Our binder, a nanobody, covers a largely helical surface of a bacterial DUF86 domain-containing protein, where hydrophobic side chains lie among charged and polar ones.

Here is the target: MPSRDWQLRVQDILQAAQDIEDFTADMTFEEFENNKMVVQSVFYNFVIIGEASNNIPDEIKMRDASIPWRIMGDMRNVMAHEYFQVSLRVVWQTVHRSLPPVITKLQDLIA

And here is the starting nanobody: QVQLVESGGGLVQPGGSLRLSCAASGFTFDDYIMNWVRQPPGKGLEWVSAITVFLGITYYADSVEGRFTIIRDNDKKMVYLQMTSLKTEDTAVYYCARVPTSYDPPSGNWGDPEGQGTQVTVSS

Modelled complex:
């Protein structure tokens, strides 16, 4: 029972990350920045990732310290309360450059 | 070779503003959290600010929060520090530094300076 709770949180992160990839597939940055619905959906999914990351126990986070757990958790507050300060170019770069390696590490964590 | 080249320092009066730049080369910029650290006269290094790769989340030392803004441009491989409301205690040589993106920026490991730094002097 206790170990299932953290695995559910990792699955929440993976689902939210997959949704971000699906929502931004086949578009350019220019299409992304001009599509308010996609932008807001990406922001919401980063909130999910951050909240789920904050609910993973420290002992599980220690199993792979190369995953940026603290930064992922801090995303929740940034996207929920400070989203207007975040550059859409940086969001786009995060989606395409930074998120895929983290997904791979998280998949390995629950394998 | 890894290079971090700082510029933009100068002499400014208290209350003034400066913008520092850090040009990065020789490594995969997107794999690193970037920091500003500074060395006041006669003292050791102290951490100033960090900016992550993941969403560009920013962190600041208490002494500069509200006055300094760190910015990164991943396409140009540049880091900036916009300083406002400068105080005499901000006088220092400023360096940028890098650590792997898995590090916890507030926890004290901000990397070693790799460039010559840029002098900021705030004279009363």

Every structure and binding effect we discuss is inferred by computation, not observed in an experiment. Numbering runs sequentially along each chain, without an antibody scheme. Each mutant makes one substitution in the best binder so far, which we call the incumbent.

## Mutant 1: L55F

We begin in the binder's CDR2 loop with L55F. The leucine nestles among target F46, M75, M79, V91 and T94, with a backbone hydrogen bond to T94. Versus the incumbent, this mutant is predicted to be a far weaker binder. It has no reliable modelled pose, so we can only suspect that the ring is too bulky here. We keep leucine.

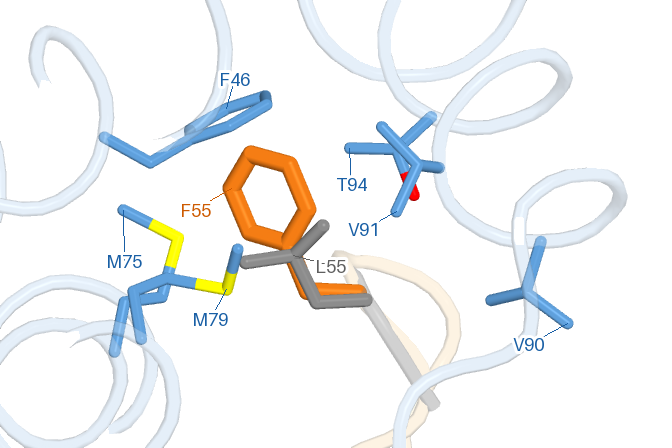
L55F, laid onto the earlier pose near target F46, M75, M79 and T94, with the old side chain gray, the new one orange and target residues blue. Only one of the repeated predictions is pictured each time, with dashes for its possible hydrogen bonds; the description keeps to bonds found in a majority of the models.

## Mutant 2: T101E

T101E changes a CDR3 threonine that only grazes target P68 and I71. The computed outcome is a binder likely tighter than the incumbent. Glutamate rests against both residues with no salt bridge appearing, which suggests that its longer reach helps. We carry E101 forward.

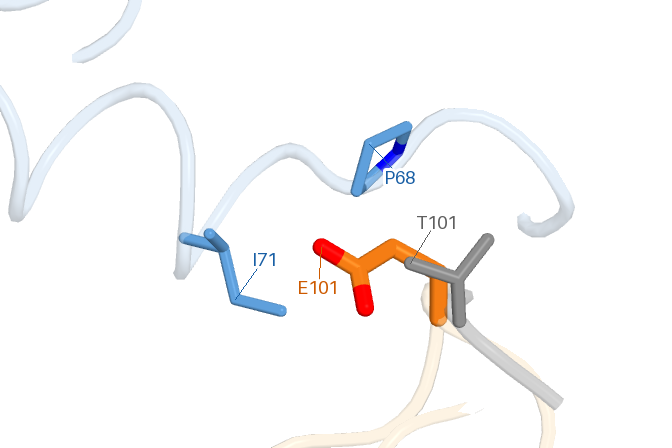
T101E beside target P68 and I71.

## Mutant 3: V53L

V53L enlarges a CDR2 valine that brushes target T94 and S98. The model expects binding to hold. L53 makes a backbone hydrogen bond to target T94, but binder S102 and D104 lose packing against target S66 and R70, so the changes may cancel. The incumbent stays.

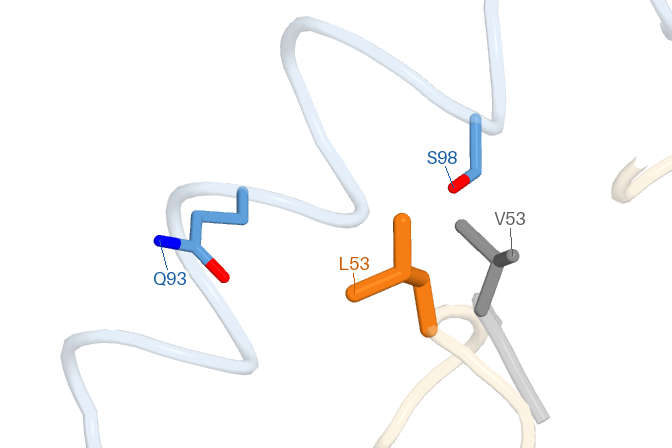
V53L with target Q93 and S98.

## Mutant 4: S102D

S102D puts a charge where a CDR3 serine leans on target loop residue S66. This mutant is predicted to lose affinity. Aspartate finds no stable partner, perhaps because a carboxylate is costly to pull out of water against this loop. Serine remains.

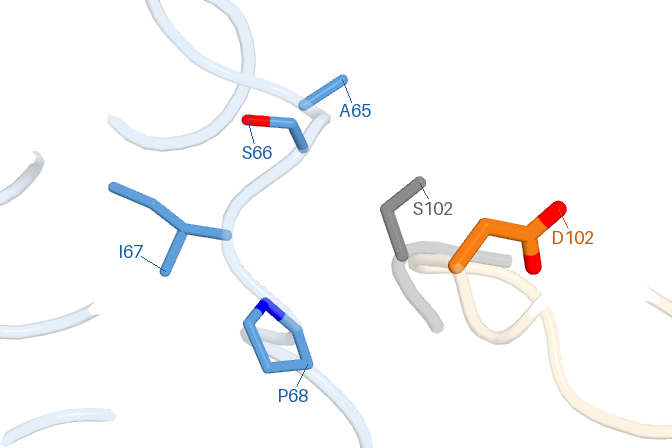
S102D beside target A65, S66, I67 and P68.

## Mutant 5: F54I

F54I removes a CDR2 ring that contacts target P68, M75, T94, S98, L99 and V102. Against the incumbent, this is expected to be the stronger binder. Isoleucine settles on just I71 and M75 of the target. Elsewhere, target R97 gains packing from binder D30 and loses its salt bridge to binder D75. An aliphatic chain may fit more comfortably than the ring, despite touching less. We adopt I54.

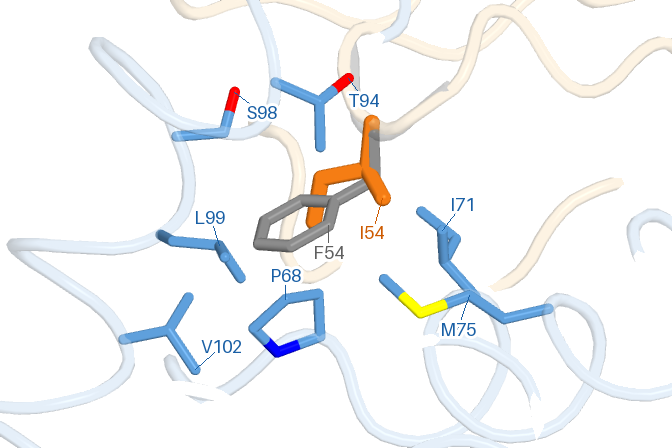
F54I among target P68, I71, M75, T94, S98, L99 and V102.

## Mutant 6: I57D

I57D replaces a CDR2 isoleucine lying against target D74 and V78. The prediction is a binder far looser than the incumbent, and its placement is uncertain. A plausible reason is that we have removed hydrophobic contact and set one negative charge beside another. We keep isoleucine.

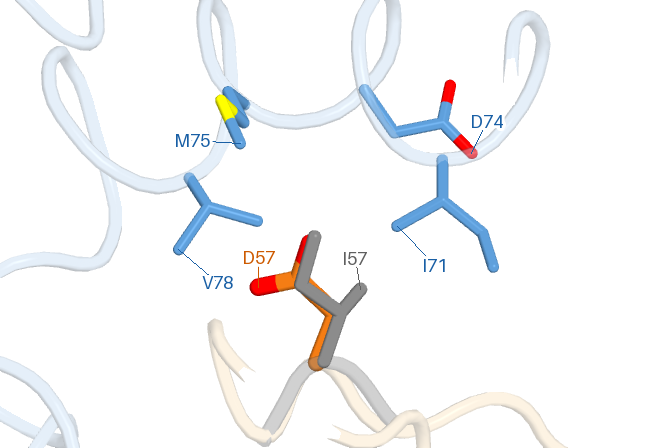
I57D, laid onto the earlier pose, with target I71, D74, M75 and V78.

## Mutant 7: I54M

I54M revisits the binder isoleucine that touches target I71 and M75. Here the model expects binding to stay level. Methionine keeps those contacts and extends to target T94, S98 and L99, though ordering its flexible chain may cost what the added contact earns. I54 stays.

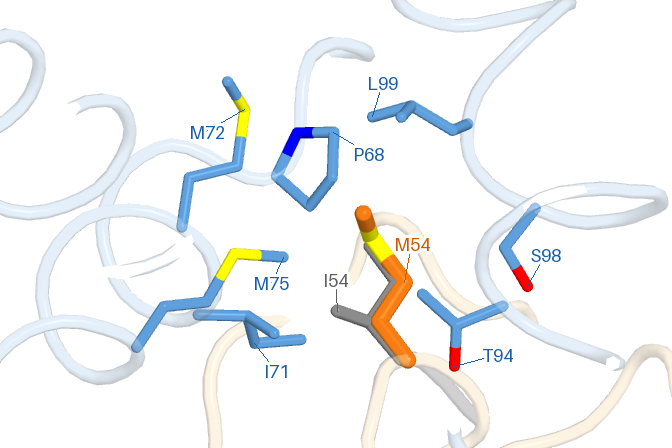
I54M with target I71, M75, T94, S98 and L99.

## Mutant 8: I33T

I33T alters a residue at the end of CDR1 that only skims target I71. The mutant keeps its predicted affinity. Threonine's contact is just as faint, which may be why the added polarity matters little. The incumbent is unchanged.

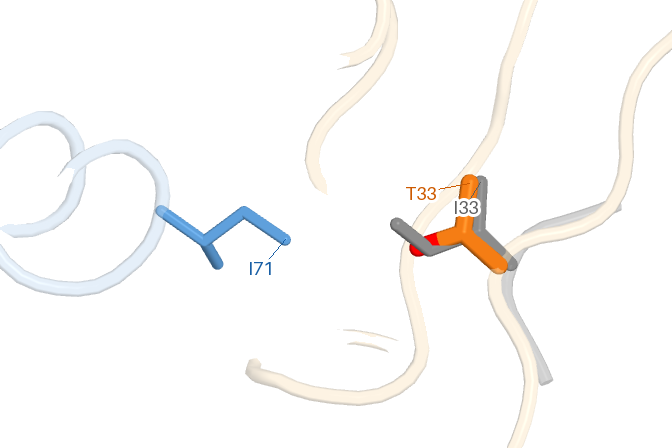
I33T beside target I71.

## Mutant 9: P106L

P106L replaces a CDR3 proline that hardly reaches target R70. Compared with the incumbent, this mutant is predicted to be the stronger binder. Leucine hardly reaches R70 either, but binder D104 and D75 gain salt bridges to target R70 and R97, respectively. The benefit may be indirect, through how the loop sits. L106 goes forward.

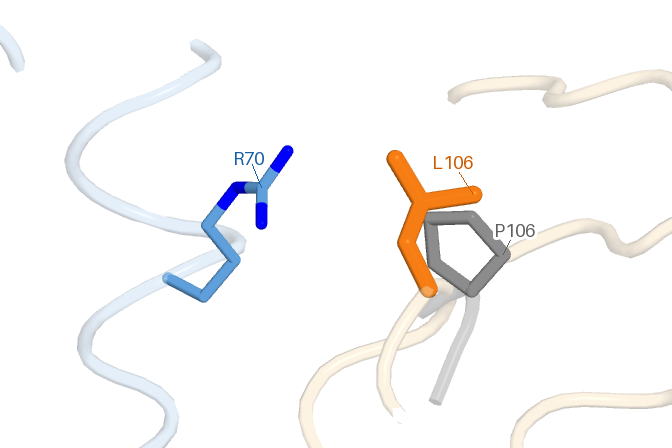
P106L beside target R70.

## Mutant 10: S102G

S102G strips away the binder side chain that meets target S66. The modelled result is a binder likely much looser than the incumbent. The pose shifts, leaving glycine just brushing target R70, and although CDR2 picks up other contacts, binder I33 and T52 leave target I71. Together with S102D, this suggests that a small, neutral side chain helps seat the loop. We retain serine.

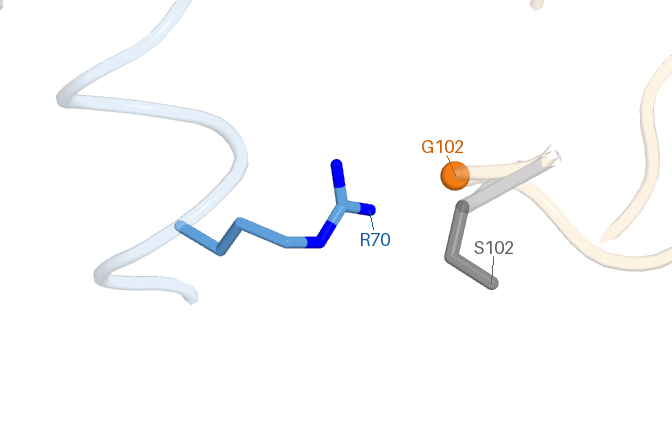
S102G near target R70, with the old binder laid onto the new pose.

## Mutant 11: I57L

I57L moves the branch of the binder side chain touching target D74 and V78. The model expects binding to hold steady. Leucine preserves both contacts and adds target I71, so a hydrophobe of the same size seems to serve equally well. We stay with I57.

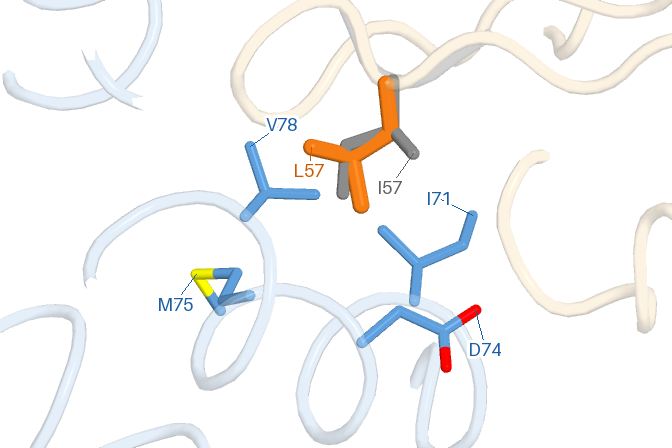
I57L with target I71, D74, M75 and V78.

## Mutant 12: L55F

Now L55F is made in the present incumbent, whose leucine still sits among target F46, M75, M79, V91 and T94. The mutant suffers a large loss of predicted affinity. Phenylalanine retains the backbone hydrogen bond and most neighbours but loses V91, while binder I33 and E101 come away from target I71. The ring may fit only by disturbing the wider interface. Leucine stays.

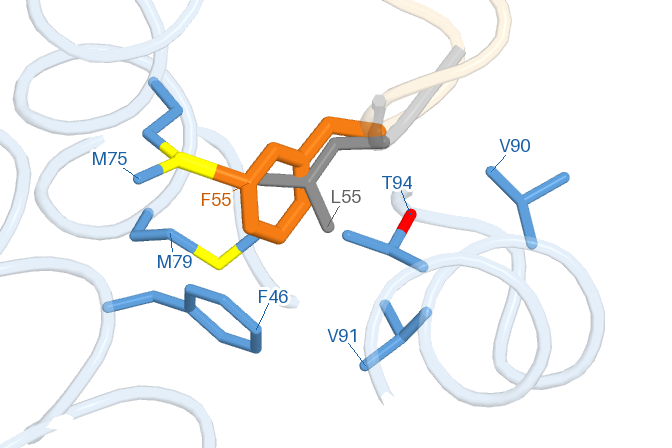
L55F among target F46, M75, M79, V90, V91 and T94.

## Mutant 13: L106F

L106F puts a ring where the CDR3 leucine grazes target R70. Versus the incumbent, this is expected to be the weaker binder. Phenylalanine does lie against R70, but binder P105 loses target I71, and binder D75 loses its bridge to target R97. The closer local contact may unsettle the loop. We keep L106.

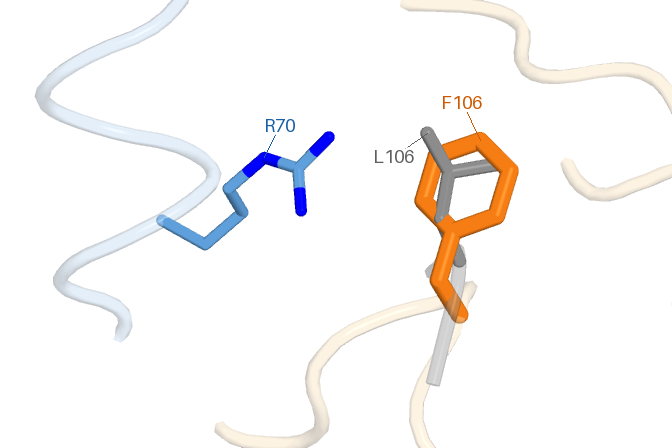
L106F beside target R70.

## Mutant 14: I57V

I57V shortens the binder side chain resting on target D74 and V78. The computed outcome is a binder likely looser than the incumbent. Valine keeps V78 but trades D74 for target E82 and Q85. Since leucine is tolerated, valine may simply be too short for the original site. I57 remains.

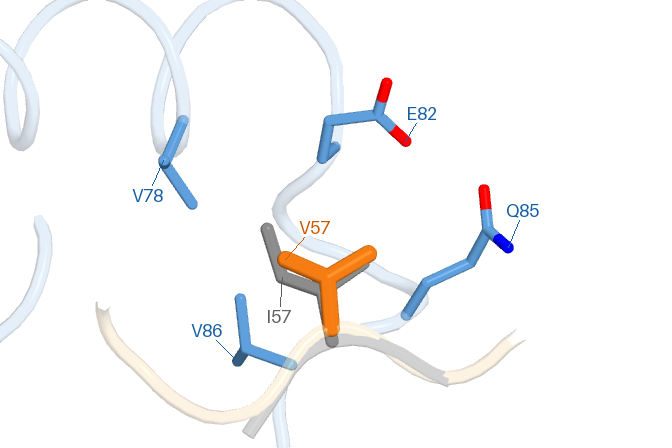
I57V near target V78, E82, Q85 and V86, with the old binder laid onto the new pose.

## Mutant 15: E101V

E101V replaces the CDR3 glutamate that contacts target I71. The model expects binding to fall sharply, and offers no trustworthy pose to inspect. Valine is short and beta-branched like the earlier threonine, so this position may prefer a longer chain with a polar tip. Glutamate stays.

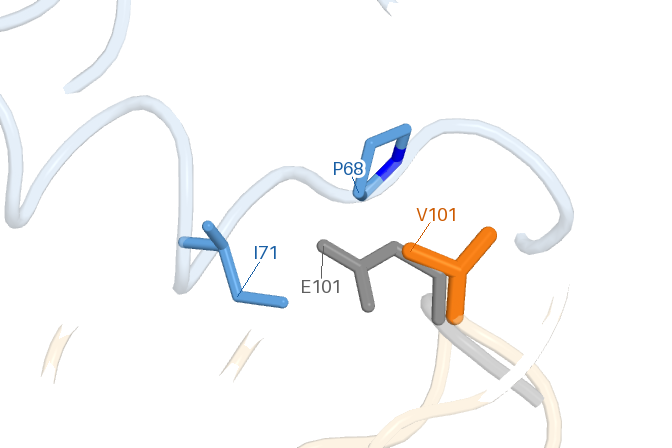
E101V, laid onto the earlier pose, with target P68 and I71.

## Mutant 16: P105Y

P105Y changes a CDR3 proline that sits against target I71. This mutant is computed to lose a great deal of affinity. No dependable arrangement of the complex emerges, but we might infer that the loop needs proline's rigidity or lacks room for tyrosine. We keep proline.

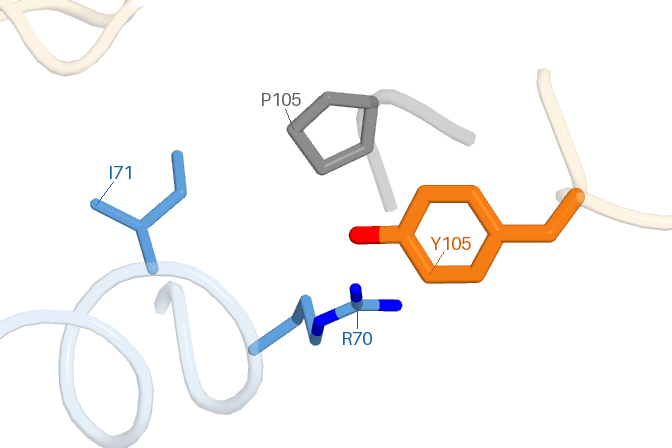
P105Y, laid onto the earlier pose, with target R70 and I71.

## Mutant 17: Y59L

Just past CDR2, Y59L replaces a tyrosine that hydrogen-bonds to target D74. Next to the incumbent, this is predicted to be a much weaker binder. The model cannot place it with confidence. Leucine has no hydroxyl to offer the carboxylate, which may explain the loss. Tyrosine remains.

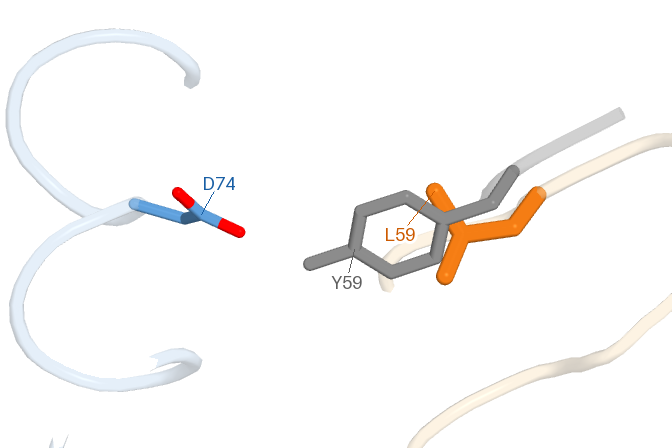
Y59L with target D74.

## Mutant 18: T52A

T52A trims a CDR2 threonine in contact with target I71. The modelled result is a binder likely tighter than the incumbent. Alanine keeps that contact, binder I54 and I57 gain target M75, and binder Y59 reaches I71 as E101 leaves it. The smaller residue may let its neighbours settle closer. We carry A52 forward.

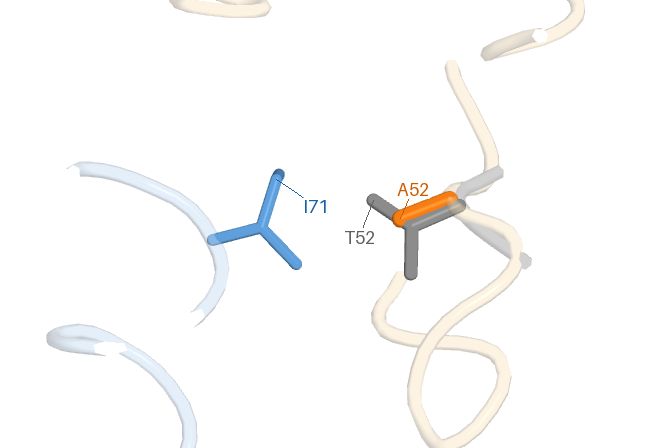
T52A beside target I71.

## Mutant 19: D104Y

D104Y replaces the CDR3 aspartate that lies against target R70 and forms a salt bridge with it. The model expects binding to fall. Tyrosine touches target R70, I71 and D74 and hydrogen-bonds to D74, but that apparently cannot repay the lost charge pair. Binder D75 also loses its bridge to target R97. We keep aspartate.

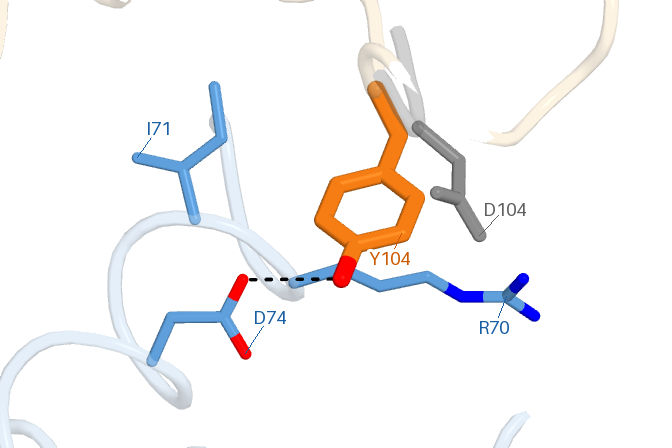
D104Y with target R70, I71 and D74.

## What this target wants

The best design overall carries T52A, F54I, T101E and P106L. It is predicted to bind far better than the start, and its interface is modelled with confidence.

Here is its sequence: QVQLVESGGGLVQPGGSLRLSCAASGFTFDDYIMNWVRQPPGKGLEWVSAIAVILGITYYADSVEGRFTIIRDNDKKMVYLQMTSLKTEDTAVYYCARVPESYDPLSGNWGDPEGQGTQVTVSS

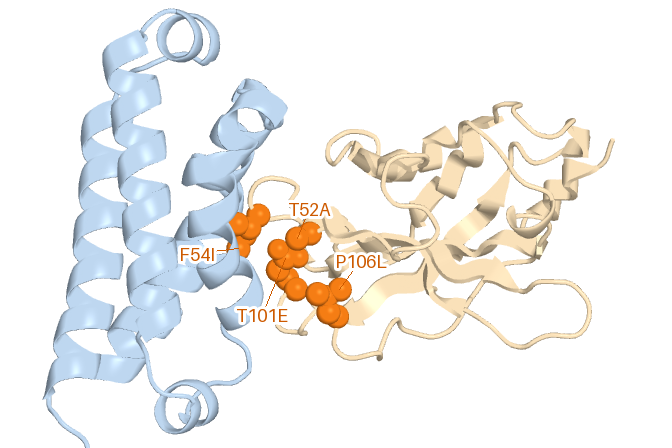
The whole final complex, with the target pale blue, the binder pale orange and side chains that differ from the start as orange spheres.

So what should we take away? The predictions favor an aliphatic CDR2 at the centre of the interface. Binder position 55 suits leucine, set among target F46, M75, M79, V91 and T94. Binder position 54 suits isoleucine or methionine, 57 suits isoleucine or leucine, and 52 suits a small alanine against target I71.

Around that centre, they favor matched polar partners: binder Y59 with target D74, and binder D104 with target R70. Binder D30 and D75 also pair with target R97, and binder N74 with target Q93, although no mutant tests those positions. In CDR3, the preferred residues include a long, polar E101, a small, neutral S102, a rigid P105, and L106, which seems to act indirectly.

The predictions argue against phenylalanine at binder positions 54, 55 and 106, tyrosine at 104 and 105, aspartate at 57 and 102, and smaller side chains at 57, 59, 101 and 102. On this surface, they favor side chains that fit alongside their neighbours over those that merely touch more of the target.